# Shaping a nanobody around a helix of phosphotransferase F

A phenylalanine sits on a helix of sporulation initiation phosphotransferase F, from the Rhizobium/Agrobacterium group, with isoleucines on one side and acidic residues on the other. This protein was the target for a nanobody, which was mutated round by round, always starting from the running best. All structures and effects on binding described here came from computation, and none was measured.

Target: MHEAGLTVLVVEDEPIIRFTLTDVLEEAGYTVLEASNVLEAVAIIGKVHTISAVVTDIDMPGGLSGIDLVHMLDTCQQHISVIVTSGGHAPDTLHLPADARFFSKPYHFDDIFFALRAGFAAKAKSASRKRLSRSGG

Starting nanobody: QVQLVESGGGLVQPGGSLRLSCAASRSISSVAAVGWYRQAPGKERESVASHRSGRPTEYADSVKGRFTISRDNAKNTVYLQMNSLKPEDTAVYYCTTRDSDEPEPSWGQGTQVTVSS

Nanobody positions are numbered straight along the chain, without an antibody numbering scheme. The starting design had no reliable predicted binding pose.

## Round 1: R98Y

R98Y, in CDR3, was computed to be strongly favorable and became the running best. The nanobody now had a defined pose, with its tyrosine against target I16, I17 and T20. This largely nonpolar patch probably suited an uncharged side chain better than arginine.

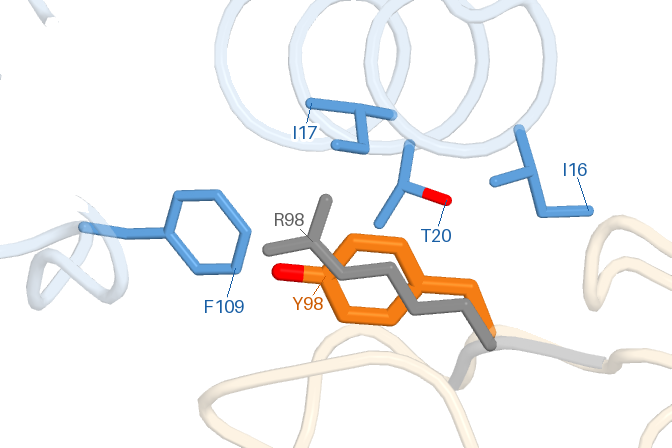
R98Y beside target I16, I17, T20 and F109, with the old side chain gray, the new one orange and target residues blue. Here and below, any dashes link polar atoms that lie close in one sampled model; the text follows the consensus of the predictions, so the two can differ.

## Round 2: S50V/R55G

The CDR2 pair S50V/R55G was computed to be favorable, and both mutations were carried forward. Valine kept serine's contacts with target P15 and F19 and added I16, a natural match for a nonpolar side chain. Glycine gave up R55's salt bridges to target E26 and E34.

Elsewhere, nanobody R52 picked up E26, framework Y37 gained hydrogen bonds to target E14 and the I16 backbone, and nanobody A33 loosened from I16. Neither mutation was tested alone, so the credit could not be divided.

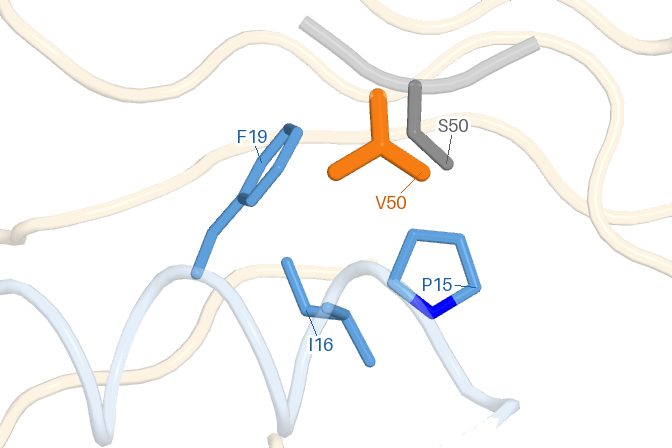
S50V with target P15, I16 and F19.

## Round 3: V50Y/R52Y

For V50Y/R52Y, the computed effect was strongly unfavorable, and the running best stood. No reliable pose remained. V50 had rested on target P15, I16 and F19, while R52 had lain against F19 and D23 and formed salt bridges with D23, E26 and E34. Crowding at 50, lost charge at 52, or both could have been responsible.

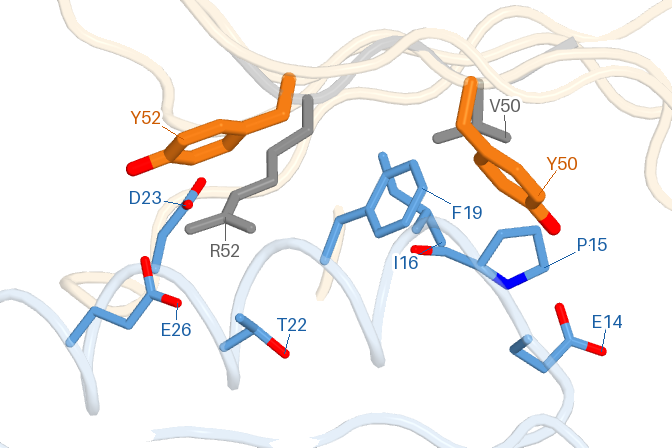
V50Y/R52Y laid onto the earlier design's pose, near target P15, I16, F19, D23 and E26.

## Round 4: A32T/R52H

A32T/R52H was also computed to be highly unfavorable and was dropped. The model could no longer place the nanobody with confidence. A32, in CDR1, had made no consistent target contact. Histidine, shorter than arginine and mostly neutral, would struggle to replace R52's salt bridges, though the threonine may have contributed too.

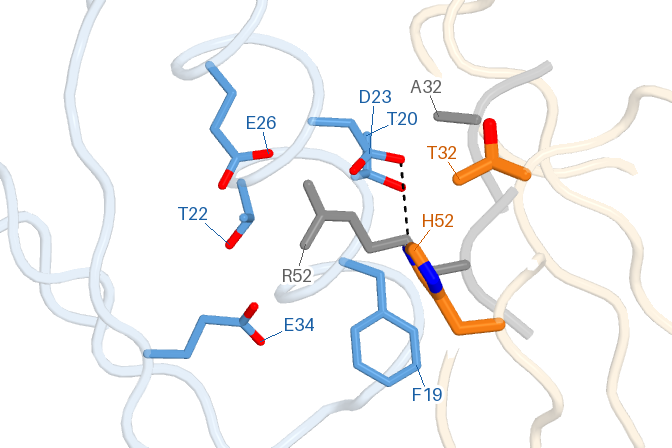
A32T/R52H near target F19, T20, D23, E26 and E34.

## Round 5: A33L

On its own, A33L was computed to be unfavorable by a wide margin and was discarded. The CDR1 alanine had only grazed target I16, F19 and T20, and with leucine the pose became uncertain. What looked like a gap to fill may have offered room for little more than a methyl group.

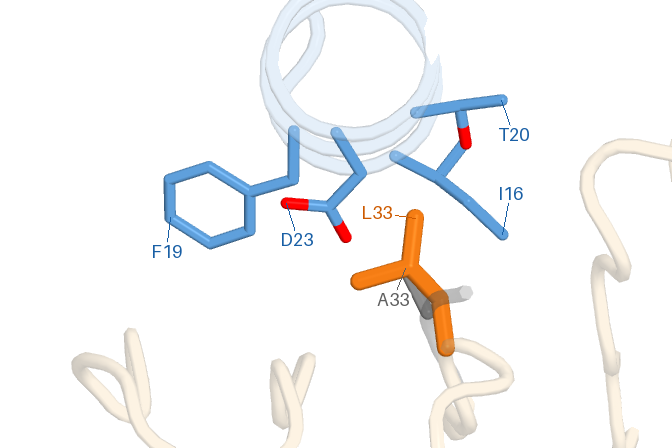
A33L beside target I16, F19, T20 and D23.

## Round 6: S100G

S100G, in CDR3, was computed to be about neutral, so the running best stayed. Serine had leaned on target F109, whereas glycine only brushed F109 and T20. Nanobody Y98 gained a backbone hydrogen bond to T20. Either these changes offset each other or the serine had contributed little.

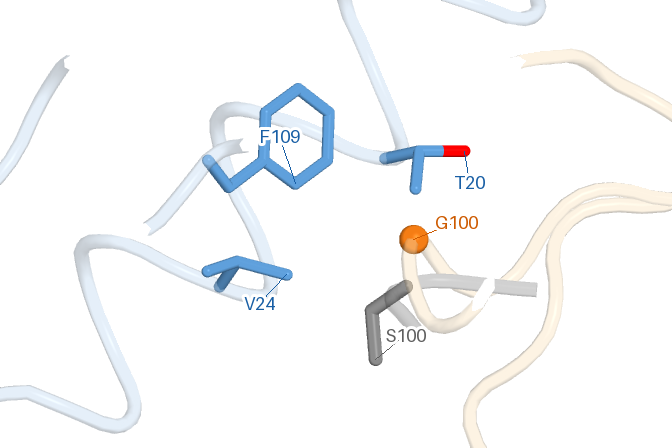
S100G near target T20, V24 and F109.

## Round 7: V50I

The computed effect of V50I was sharply unfavorable, and valine was retained. Isoleucine touched the same target residues: P15, I16 and F19. Nanobody P105 gained contact with I17, but R52 lost its packing on D23 and its salt bridge to E26. One extra carbon may have shifted the nanobody enough to disturb those neighboring interactions.

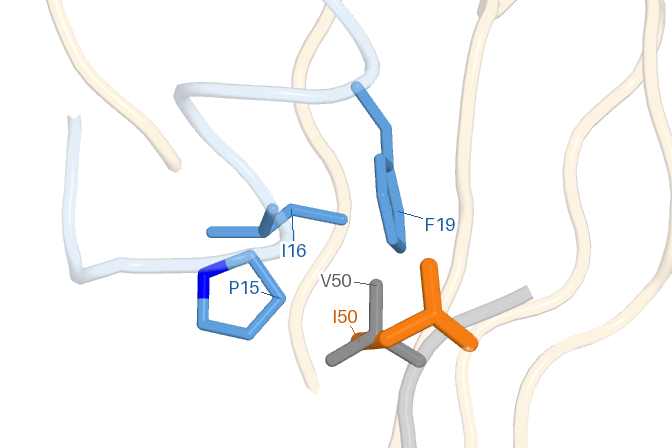
V50I against target P15, I16 and F19.

## Round 8: A33W/E104W

Together, A33W/E104W were computed to be very unfavorable, and neither was kept. W33 pressed on target I16 and F19 and hydrogen-bonded to T20. In CDR3, position 104 traded target P106 for Y107, and nanobody W107 reached I16.

Against those gains, R52 lost both its packing and its salt bridge with target D23, and nanobody T96 left I16. Bulk at 33 was a plausible cause, given A33L, but the two tryptophans could not be judged separately.

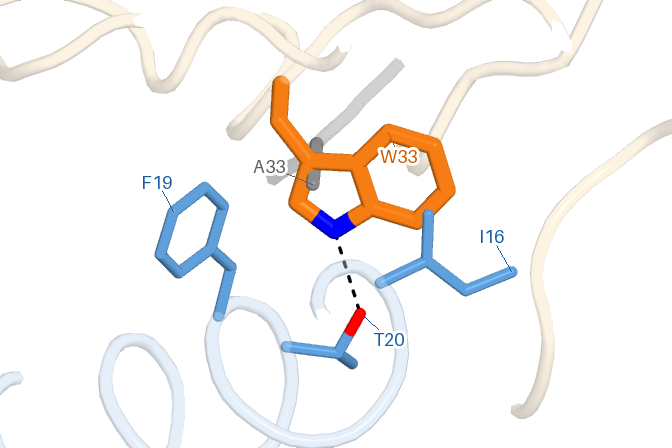
A33W with target I16, F19 and T20.

## Round 9: P105V

Next came P105V in CDR3, which was computed to be strongly unfavorable and was set aside. Proline had lightly touched target I16 and I17, and valine packed on I16. The contacts did not explain the loss. Proline's rigid ring may have helped hold the loop in shape.

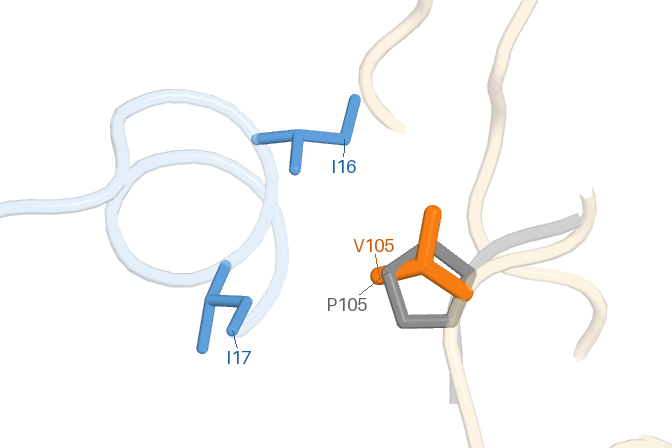
P105V beside target I16 and I17.

## Round 10: Y98Q

Y98Q was computed to be favorable and became the running best. Tyrosine had covered target I16, I17, T20 and F109. Glutamine kept only I16 and T20, but added a hydrogen bond to T20. Nanobody P105 settled onto I16, while S100 eased away from F109.

A slimmer, uncharged side chain with a polar tip seemed to suit this spot, where a threonine hydroxyl interrupts the nonpolar surface.

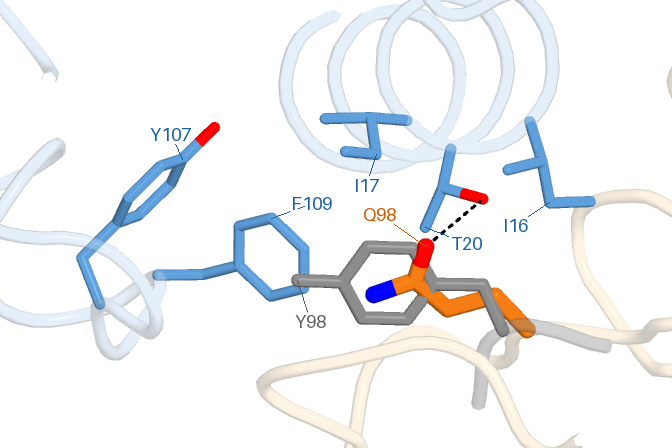
Y98Q among target I16, I17, T20, Y107 and F109.

## Round 11: P105D

With P105D, the computed change was heavily unfavorable, so proline stayed. Aspartate made no lasting target contact where proline had rested on I16. Nanobody R52 lost its hold on target D23 and E26 and paired with E34 instead, while A33 gained contact with F19. A charge is a poor partner for isoleucine, but valine had also fared badly, which pointed to a need for proline's shape.

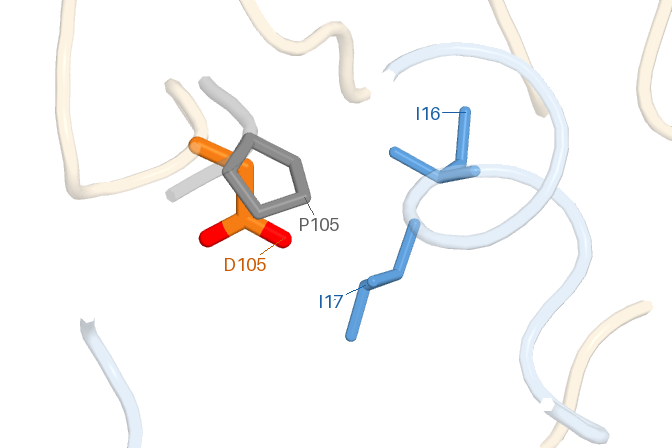
P105D near target I16 and I17.

## Round 12: T96D

T96D, at the base of CDR3, was computed to be markedly unfavorable and was not adopted. Threonine had packed against target I16, and aspartate left no dependable pose. Burying a carboxylate against a hydrocarbon side chain was probably too costly.

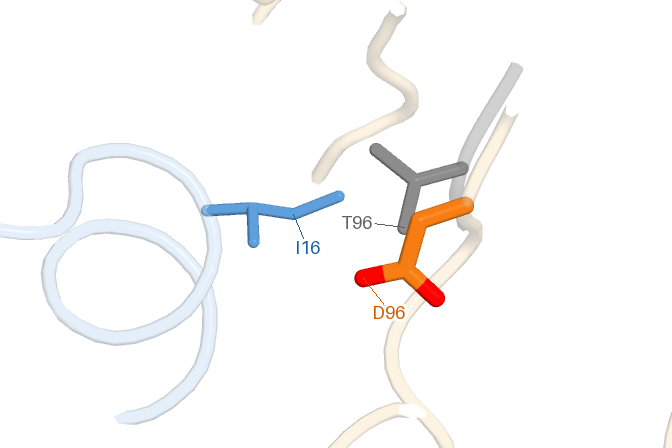
T96D next to target I16.

## Round 13: S100D

S100D made essentially no computed difference, and the running best was unchanged. Serine had only skimmed target V24 and F109. Aspartate sat near the like charges of target D23 and E27 without an evident penalty, perhaps because this edge of the interface was open to water.

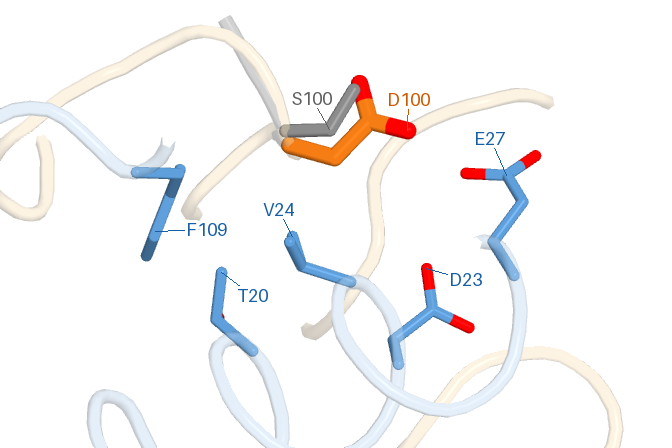
S100D near target D23, V24, E27 and F109.

## Round 14: S100E

S100E was likewise computed to be neutral and was not carried forward. In place of serine's faint contacts, the longer glutamate packed on target V24, though it too approached D23 and E27. Three substitutions with little effect suggested that position 100 contributed little.

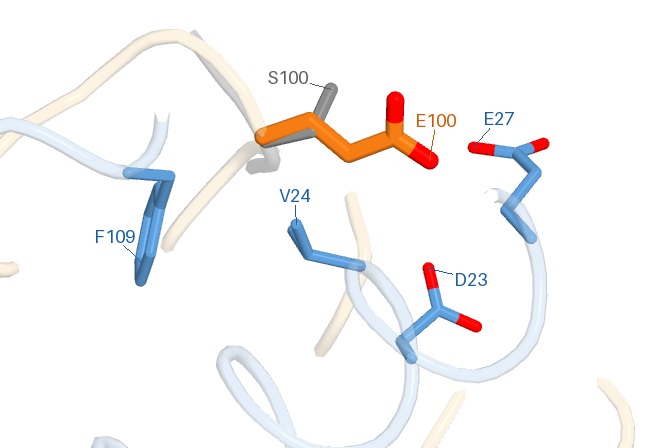
S100E with target D23, V24, E27 and F109.

## Round 15: E58R

The CDR2 charge reversal E58R was computed to be strongly unfavorable, and glutamate remained. E58 had packed on target P15 and F19 and formed a salt bridge with R18. Arginine kept F19 but paired with target E34.

The surrounding contacts shifted too. Nanobody A33 gained I16 and F19, and Y37 packed on E14, while A32 lost T20 and D23, and V50 lost P15. The new salt bridge apparently could not make up for the original arrangement.

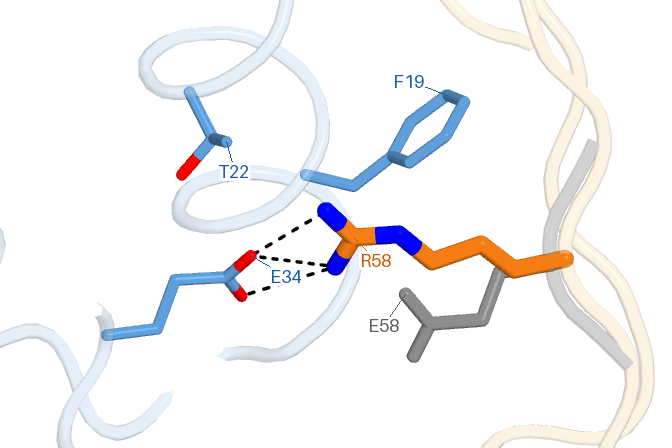
E58R near target F19, T22 and E34, with the old binder laid onto the new pose.

## Round 16: P56V/E58V

P56V/E58V was computed to be unfavorable, though less severely, and the running best held. Nanobody P56 had rested on target F19, which V56 hardly reached. V58 kept F19 but lost P15 and the R18 salt bridge. Both substitutions at 58 had removed that bridge, consistent with a role for it, although P56V may have shared the cost here.

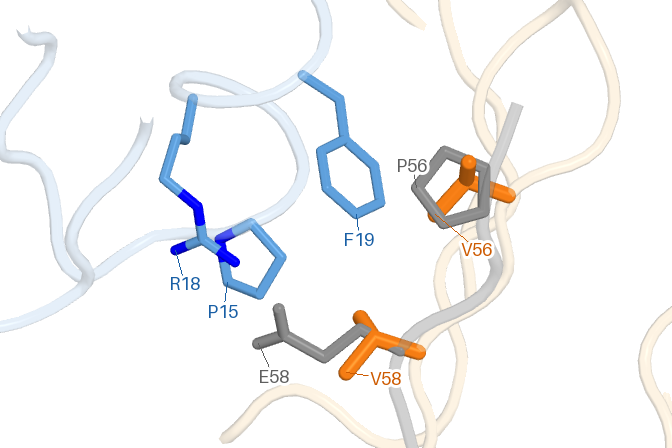
P56V/E58V beside target P15, R18 and F19.

## Round 17: P103M

For P103M in CDR3, the computed effect was negligible, and proline was kept. Methionine extended proline's contact with target H108 to P106 and Y107. Touching more of this target loop brought no predicted gain, possibly because ordering a flexible side chain offset the extra packing.

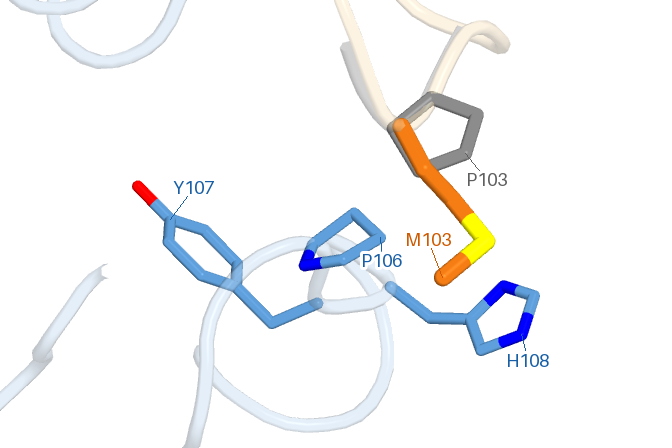
P103M against target P106, Y107 and H108.

## Round 18: R52W

R52W was computed to be severely unfavorable and was rejected. Arginine had lain against target F19 and D23 and formed salt bridges with D23 and E26. With tryptophan, no trustworthy pose emerged. This single mutation supported what the earlier tyrosine and histidine pairs had suggested: a ring was a poor substitute for a long, positive side chain here.

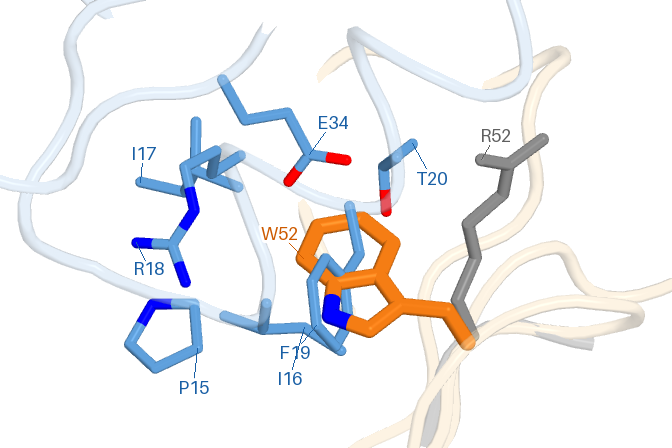
R52W laid onto the earlier design's pose, near target I16, R18, F19, T20 and E34.

## The resulting design

The overall best came from round 10 and differed from the start by S50V/R55G/R98Q. It had a confidently modelled interface, and its predicted binding was far better than that of the starting nanobody.

Final nanobody: QVQLVESGGGLVQPGGSLRLSCAASRSISSVAAVGWYRQAPGKERESVAVHRSGGPTEYADSVKGRFTISRDNAKNTVYLQMNSLKPEDTAVYYCTTQDSDEPEPSWGQGTQVTVSS

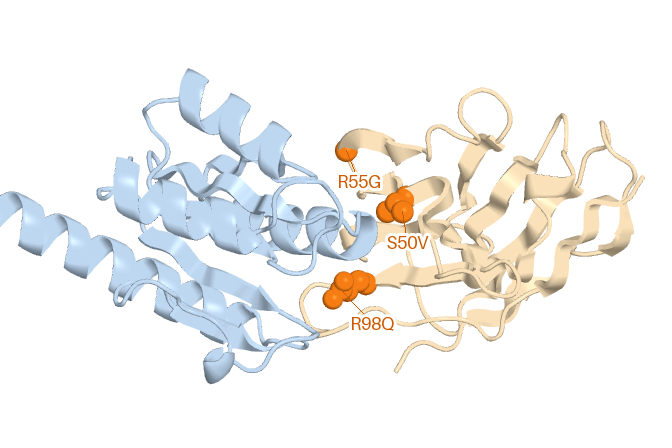
The final complex, with the target pale blue, the nanobody pale orange and side chains that differ from the start as orange spheres.

## What this target wants

The predictions favor a close fit around target P15, I16, F19 and T20. On the nanobody, that means a compact valine at 50, threonine at 96 and proline at 105, all against I16, plus an uncharged residue at 98. Glutamine, hydrogen-bonding to T20, did best there. Framework Y37 and S47, along with A32 and P56, complete this core in the model.

Beside the core, the predictions favor complementary charges: nanobody R52 for target D23 and E26, and nanobody E58 for target R18. Both side chains also pack on F19. Positions 100 and 103 appear tolerant, with no gain from the substitutions tried.

The changes to avoid are extra bulk at 33 or 50, an acid next to I16, replacing P105, and removing the charge at 52 or 58. Additional contacts alone were a poor guide to predicted binding, especially when they came at the expense of R52's salt bridges.